# A helical minibinder against a Lachnospiraceae transcriptional regulator

A serine in a short loop, just after a glycine and just before a helix begins, is the landmark of this site on a transcriptional regulator from Lachnospiraceae. Nearby, another helix displays leucine and methionine among lysines and arginines. All structures and outcomes here come from computation, and none has been measured.

The target: MKSIQNSSQTTIWKVARLKRAMTQPRYGSRLAAAQDIGMGESTLAAIENGDRIPLPEEVWMMAEVYNAPELKCTFCHDYCRLGVDVPKAEDASLEHIAVNAYNVLRNTSQLRDSLMEIVADGKITDDEKPEMTRILKALDDVVQVAQDLKYAVQKSEIEERRYG

The starting 91-residue binder: SEELREEGERLLELVERTRELVEESGDDDPYVADALENAEENLQDIIAAAGGDSEYAEYYGDYSETYREYYRFYADYASRYLSALRRRYRQ

In silico complex, binder last:
Amino acid sequence: MKSIQNSSQTTIWKVARLKRAMTQPRYGSRLAAAQDIGMGESTLAAIENGDRIPLPEEVWMMAEVYNAPELKCTFCHDYCRLGVDVPKAEDASLEHIAVNAYNVLRNTSQLRDSLMEIVADGKITDDEKPEMTRILKALDDVVQVAQDLKYAVQKSEIEERRYG
Amino acid sequence: SEELREEGERLLELVERTRELVEESGDDDPYVADALENAEENLQDIIAAAGGDSEYAEYYGDYSETYREYYRFYADYASRYLSALRRRYRQ
């Protein structure tokens, strides 16, 4: 998978630059993008081709320069073992994310009550571990939805500010 | 695939016409020149891949859809980018 997708056609770093170039023509130039990110053009080319994994600071700068904040959580999830539990932002419409958020959030009072019952004595017993696992999975959904919504809103606000 | 190859060839001609437009304007912006060179190289890759042989189809099997999706994305990008660039230099 990785060796085939290390071609110059499919990295998220290249796609992010090209999407940004649709509204800021400067970034049709890899040279200009590399300059603004603060790296060498050949380094950015290697990153875009999948030959090199960007450093965290380089990802932070790409996210800012390209108006693509989702790059940060994608890097943390896919390229850093410390971030495997941090969800990636979904590439979905704001309307889709809002519906999903509504459904996930409407059940949170049940999760709250179940959690309090399990930890009432300050311990998680062996017979309570399956329910705790279920609660933690449900909370993962809440974290995912929060991530998706925050990035969708953030992108919308930046686009409005830059385009009016 | 033949449709994508034809789109790539059309866009490659547009890159050349856009380069001529930029040159006629007297603008020697190195980033515009670099962007047009990048577009030319990528479109040449798309044309070559779209005319690809059965070797690519056999080797990339289940991944052929991913390559087509990327190339369609790139063609859309190039079309929009070149249109914007041409508007800049015609005005």

Binder helix 2 lies against the target's S29 loop, while helix 4 runs along the target from Q9 to G28. Residues are numbered along each chain, and swaps are always in the binder. Each mutant is compared with the parent sequence, the best design up to that point.

## D34H/Y67I

With D34H/Y67I, predicted binding weakens sharply, and no reliable complex emerges. The binder's D34 hydrogen-bonds to the target's S29 and the backbone of R30 and L31, while the binder's Y67 rests on target Q9. A carboxylate suits the exposed amides at the start of a helix, and histidine probably replaces it poorly, though either swap could be responsible. The parent sequence stays.

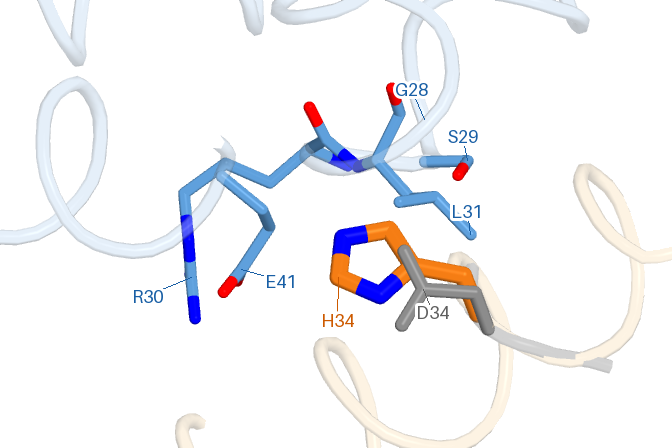
D34H overlaid on the parent's pose near target S29, R30 and L31, with the old side chain gray, the new one orange and target residues blue. Here and below, any dashes link polar atoms that lie close in one sampled model; the description keeps to bonds found in a majority of the models.

## N38Q/F73L

Where N38Q/F73L is made, the computed affinity falls steeply, with no dependable pose. In the parent sequence, N38 hydrogen-bonds to the target's R30 backbone, and F73 covers the target's V15, L18, K19 and M22. Glutamine may overreach, or leucine may cover too little. Neither swap is kept.

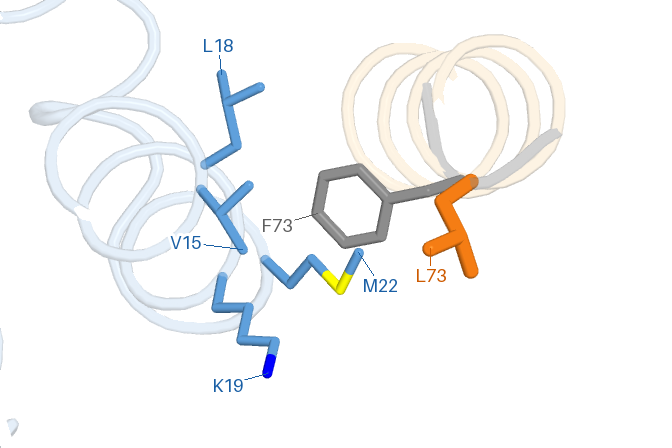
F73L overlaid on the parent's pose beside target V15, L18, K19 and M22.

## A35L

Given A35L, the model expects greatly diminished binding and cannot place the binder with confidence. The binder's A35 lies against the target's G28 and S29. Glycine lets a neighboring helix come very close, so there is probably room for a methyl group and little more. Alanine stays.

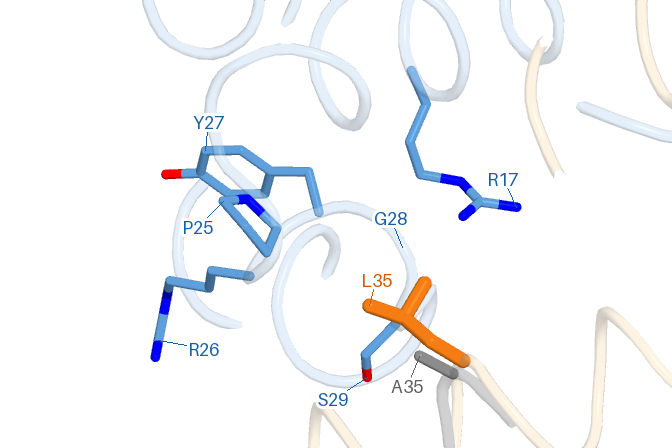
A35L overlaid on the parent's pose near target G28 and S29.

## Y59E/R68Q/Y77F

The predicted effect of Y59E/R68Q/Y77F on affinity is beneficial. The binder's F77 sits on the target's L18, A21 and M22 just as tyrosine does, and shedding a hydroxyl plausibly suits that nonpolar patch. Binder position 59 gives up a glancing contact with target I4, and position 68 has no lasting contact either way. The binder's Y70 and Y71 stop packing against target Q9. No single swap can be credited, and all three enter the parent sequence.

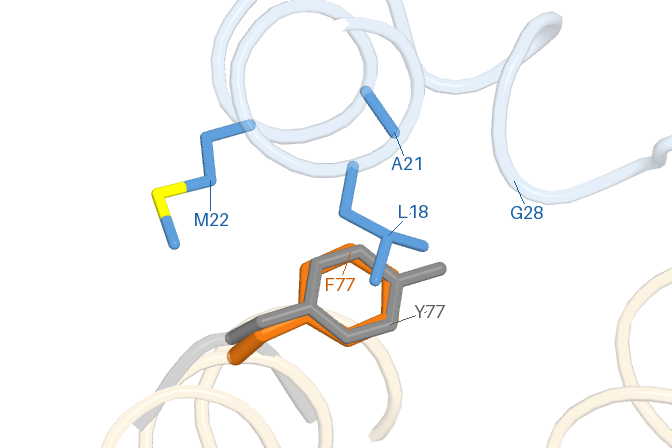
Y77F beside target L18, A21 and M22.

## R72E/R87E

Carrying R72E/R87E, the binder is expected to attach more firmly. Neither position touches the target consistently, before or after, but the binder's Y70 and Y71 return to target Q9, with Y70 hydrogen-bonding to its backbone. A more negative binder may suit this lysine- and arginine-rich site, although that is only an inference. Both glutamates are carried forward.

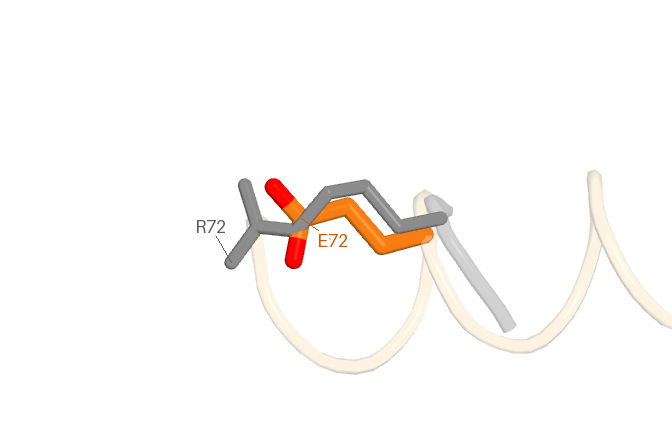
R72E, with no target residue close enough to draw.

## D45E/Y67F

With D45E/Y67F, predicted binding improves. Binder position 45 only brushes target Q9 with either acid. In the parent sequence, Y67 hydrogen-bonds to target S7 and lies against S7, Q9 and T10, whereas F67 keeps only Q9. The binder's Y70 and Y71 also give up their packing on Q9, and Y70 its backbone hydrogen bond. These losses do not explain the gain. Both swaps join the parent sequence.

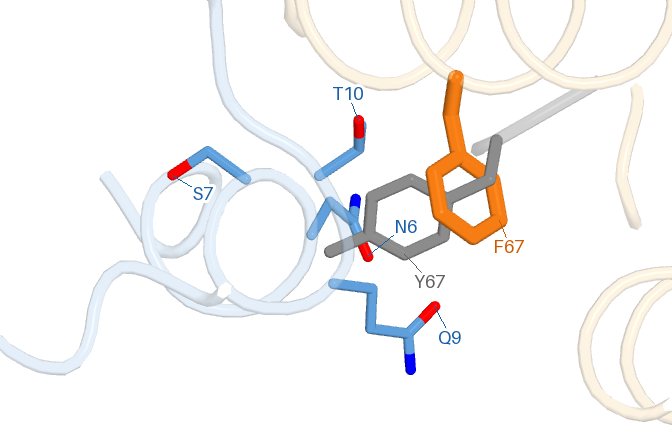
Y67F near target S7, Q9 and T10.

## F73L/D76N/Y81W

Where F73L/D76N/Y81W is made, modelled affinity drops heavily and the pose becomes uncertain. The binder's F73 lies on the target's L18, K19 and M22, and its D76 grazes M22. Its Y81 fits against target A21, P25 and G28 and hydrogen-bonds to the P25 backbone. Tryptophan is bulkier and lacks that hydroxyl, but the smaller residue at 73 is just as plausible a cause. The mutant is dropped.

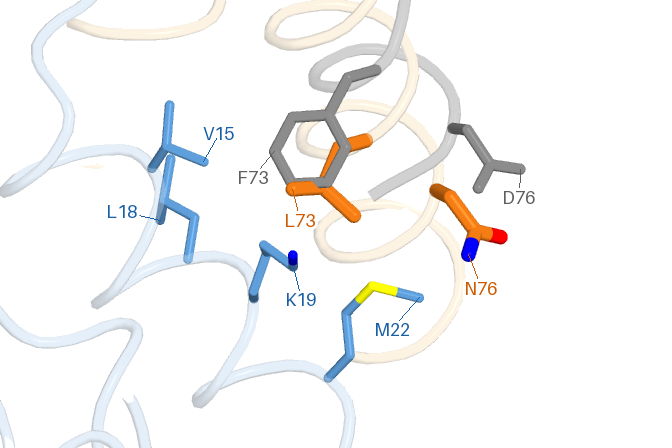
F73L and D76N near target V15, L18, K19 and M22.

## F77H

Given F77H, the model expects much weaker binding and finds no convincing arrangement. The binder's F77 covers the target's L18, A21 and M22. Histidine is also a flat ring, but it is smaller, and its nitrogens need polar partners that these side chains cannot supply. The patch seems to prefer a larger, more hydrophobic ring, and F77 remains.

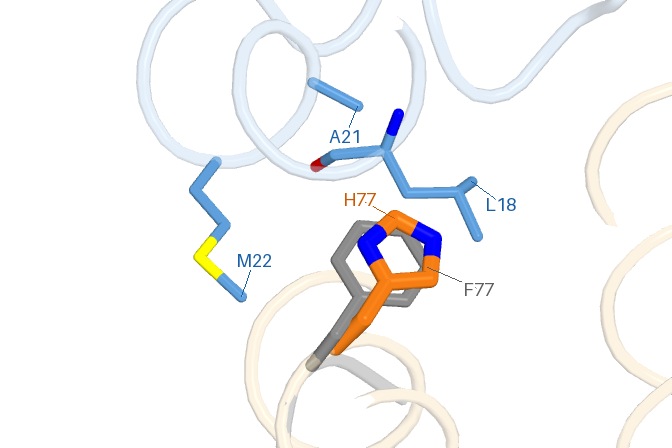
F77H beside target L18, A21 and M22.

## F73L/Y74N/D76V

The computed effect of F73L/Y74N/D76V on affinity is strongly detrimental, and the binder shifts on the target. Its L73 touches the target's V15, L18 and K19 but gives up M22, which V76 now packs against. The binder's N74 only skims target L18, where tyrosine packs.

In the new pose, binder F77 leaves target L18 and M22 for G28, and binder F67 leaves target Q9. Salt bridges form from binder E41 to target R30 and from binder E69 to target K19, but apparently cannot make up for the disturbed nonpolar packing. The parent sequence stands.

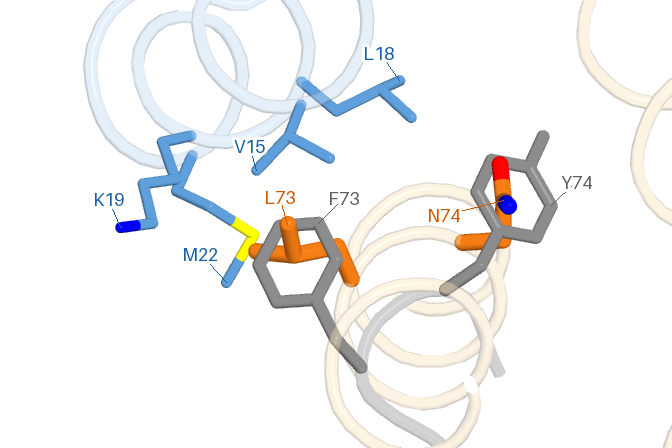
F73L and Y74N near target V15, L18, K19 and M22.

## Y74L

Carrying Y74L, the binder is predicted to hold the target more firmly. Tyrosine here packs against target L18, while leucine makes only light contact with K14 and L18. The gain seems to arise nearby: binder E41 forms a salt bridge with target R30, binder E45 forms one with target K14, and binder Y70 moves from target T10 to T11. A smaller, still nonpolar side chain may let the helices settle more favorably. L74 enters the parent sequence.

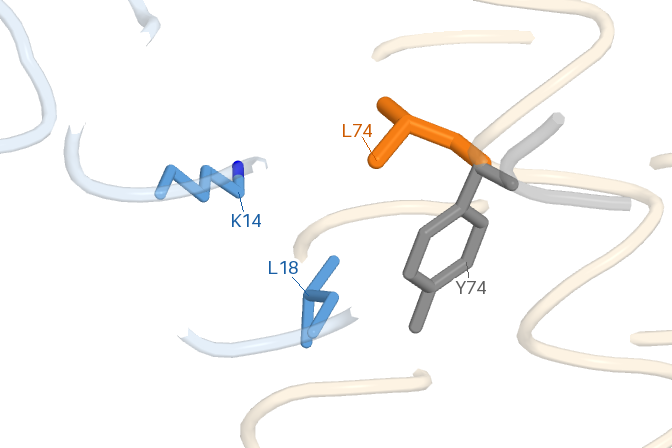
Y74L beside target K14 and L18.

## D34E/N38E/F77Y

With D34E/N38E/F77Y, predicted binding weakens greatly, leaving no trustworthy pose. The binder's D34 and N38 both hydrogen-bond to the target's backbone around R30, and longer side chains could misplace those bonds. Tyrosine at binder position 77 has already proved able to sit on target L18, A21 and M22, so the glutamates are the likelier cause. None of the three is kept.

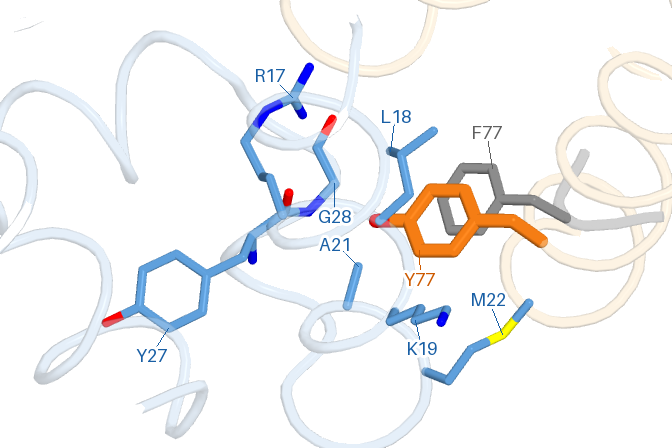
F77Y overlaid on the parent's pose near target L18, A21 and M22.

## A35L/Y81F

Where A35L/Y81F is made, expected affinity plunges and the binder has no reliable placement. Phenylalanine removes the hydroxyl through which the binder's Y81 bonds to the target's P25 backbone. However, A35L, next to target G28 and S29, is very damaging by itself in the earlier prediction, so we learn little about that hydroxyl. The parent sequence is unchanged.

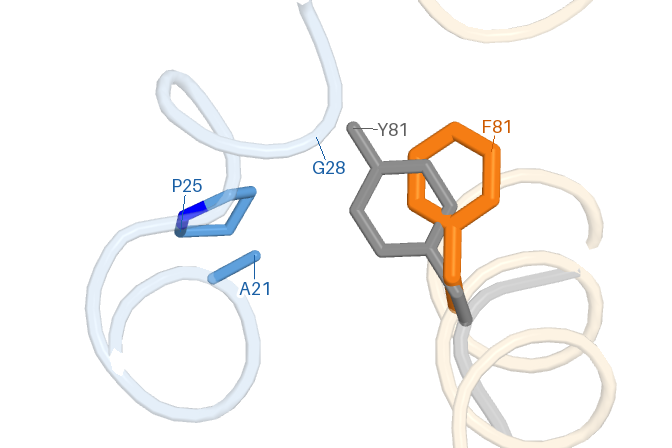
Y81F overlaid on the parent's pose beside target A21, P25 and G28.

## Y31E/N42Q/Y71I

Given Y31E/N42Q/Y71I, the model expects severely diminished binding, without a credible complex. The binder's Y31 lies over the target's L31 and A32 and hydrogen-bonds to Q35, and glutamate would be a poor cover for that nonpolar surface. The binder's N42 hydrogen-bonds to target K14, while its Y71 has no persistent contact. The first two swaps are the natural suspects, and all three are discarded.

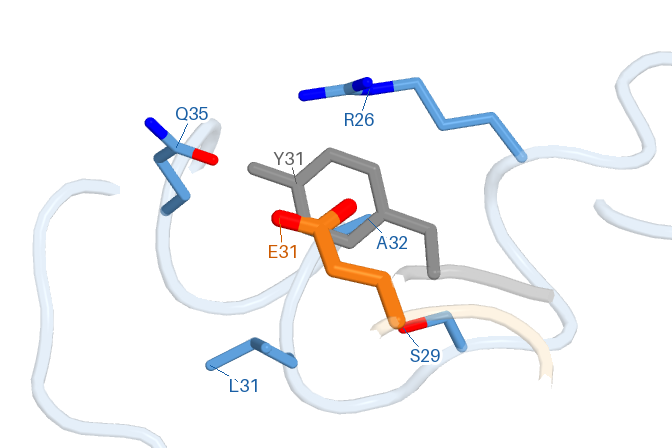
Y31E overlaid on the parent's pose near target L31, A32 and Q35.

## A35R/T66I

The predicted effect of A35R/T66I on affinity is highly detrimental, with no secure pose. The binder's T66 makes no regular contact with the target, whereas arginine at 35 puts a long, charged chain against target G28 and S29. Crowding there would match the leucine result, though this mutant does not isolate it. Both swaps are set aside.

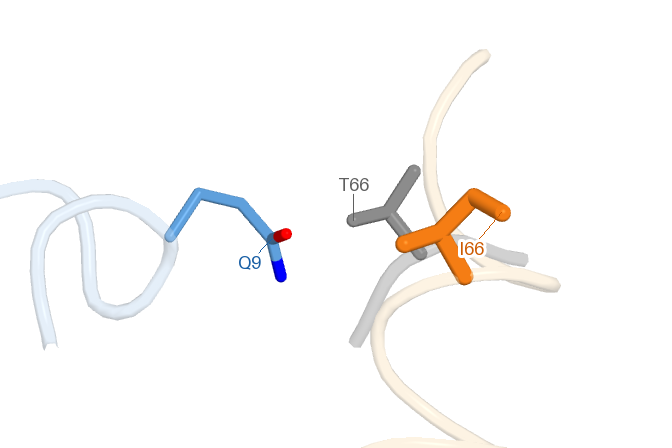
T66I overlaid on the parent's pose near target Q9.

## D34S

Carrying D34S, the binder is expected to attach less firmly, though it still docks. Serine keeps the hydrogen bond to target S29 and the packing on L31, but loses the packing on S29 and the bonds to the R30 and L31 backbone. This suggests that aspartate's value lies partly in reaching the amides at the start of the target's helix. D34 stays.

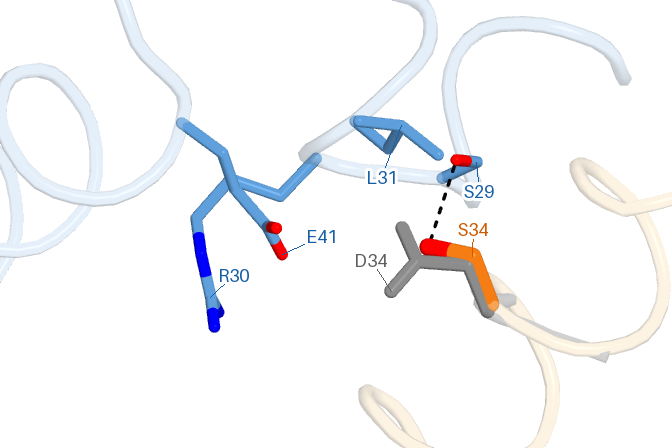
D34S beside target S29, R30 and L31.

## F73A/R80H

With F73A/R80H, modelled binding weakens drastically, and no firm pose is found. Alanine removes the binder's ring from the target's V15, L18 and K19, while histidine shortens the binder's R80, which lies along target M22. Both probably uncover nonpolar surface, and their shares cannot be separated. Neither is adopted.

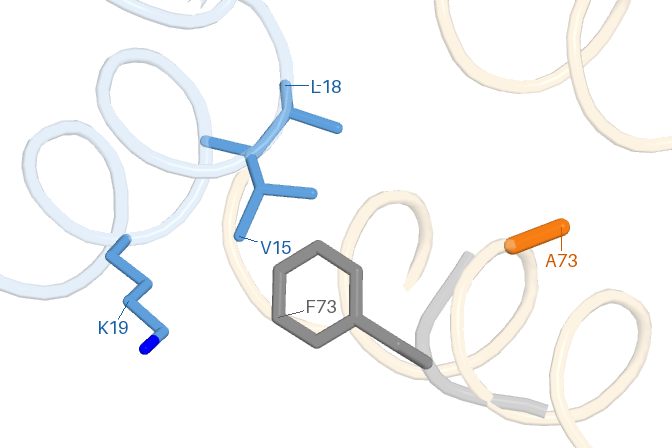
F73A overlaid on the parent's pose near target V15, L18 and K19.

## The resulting design

The best design overall is the Y74L mutant, carrying D45E/Y59E/Y67F/R68Q/R72E/Y74L/Y77F/R87E relative to the start. Its predicted binding is far better than the starting binder's, and its interface is modelled with confidence.

The final sequence: SEELREEGERLLELVERTRELVEESGDDDPYVADALENAEENLQEIIAAAGGDSEYAEEYGDYSETFQEYYEFLADFASRYLSALRERYRQ

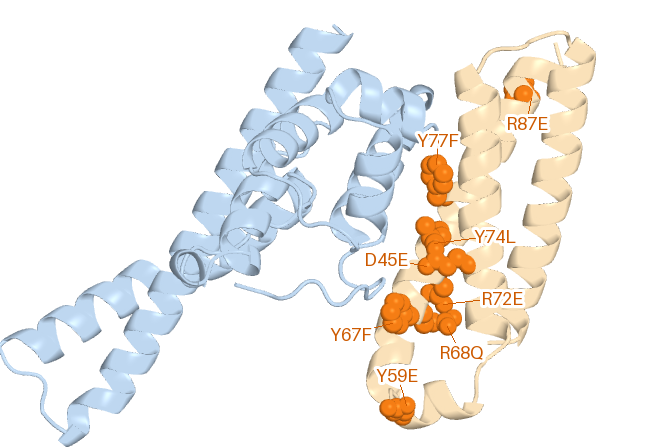
The whole final complex, with the target pale blue, the binder pale orange and side chains that differ from the start as orange spheres.

## What this target wants from a binder

On binder helix 2, the predictions favor aspartate at 34, bonding to the target's S29 and the backbone that follows, and a small residue at 35 against target G28. The binder's Y31, N38 and N42 add hydrogen bonds to target Q35, R30 and K14, though none is tested alone. Glutamates at binder positions 41 and 45 pair with target R30 and K14.

On helix 4, they favor phenylalanine at 73 and 77 over the target's patch from V15 to M22, with leucine preferred to tyrosine at 74. Every mutant that shrinks F73 fares far worse, although always alongside other swaps. The binder's Y70, R80 and Y81 complete this face against target K14, M22 and P25. Contacts with target S7 and Q9 appear dispensable, and extra negative charge outside the interface may help.

The predictions argue against bulk at binder position 35, histidine at 77, and serine in place of the aspartate at 34. More tentatively, they also discourage longer side chains at 34 and 38 and smaller ones at 73.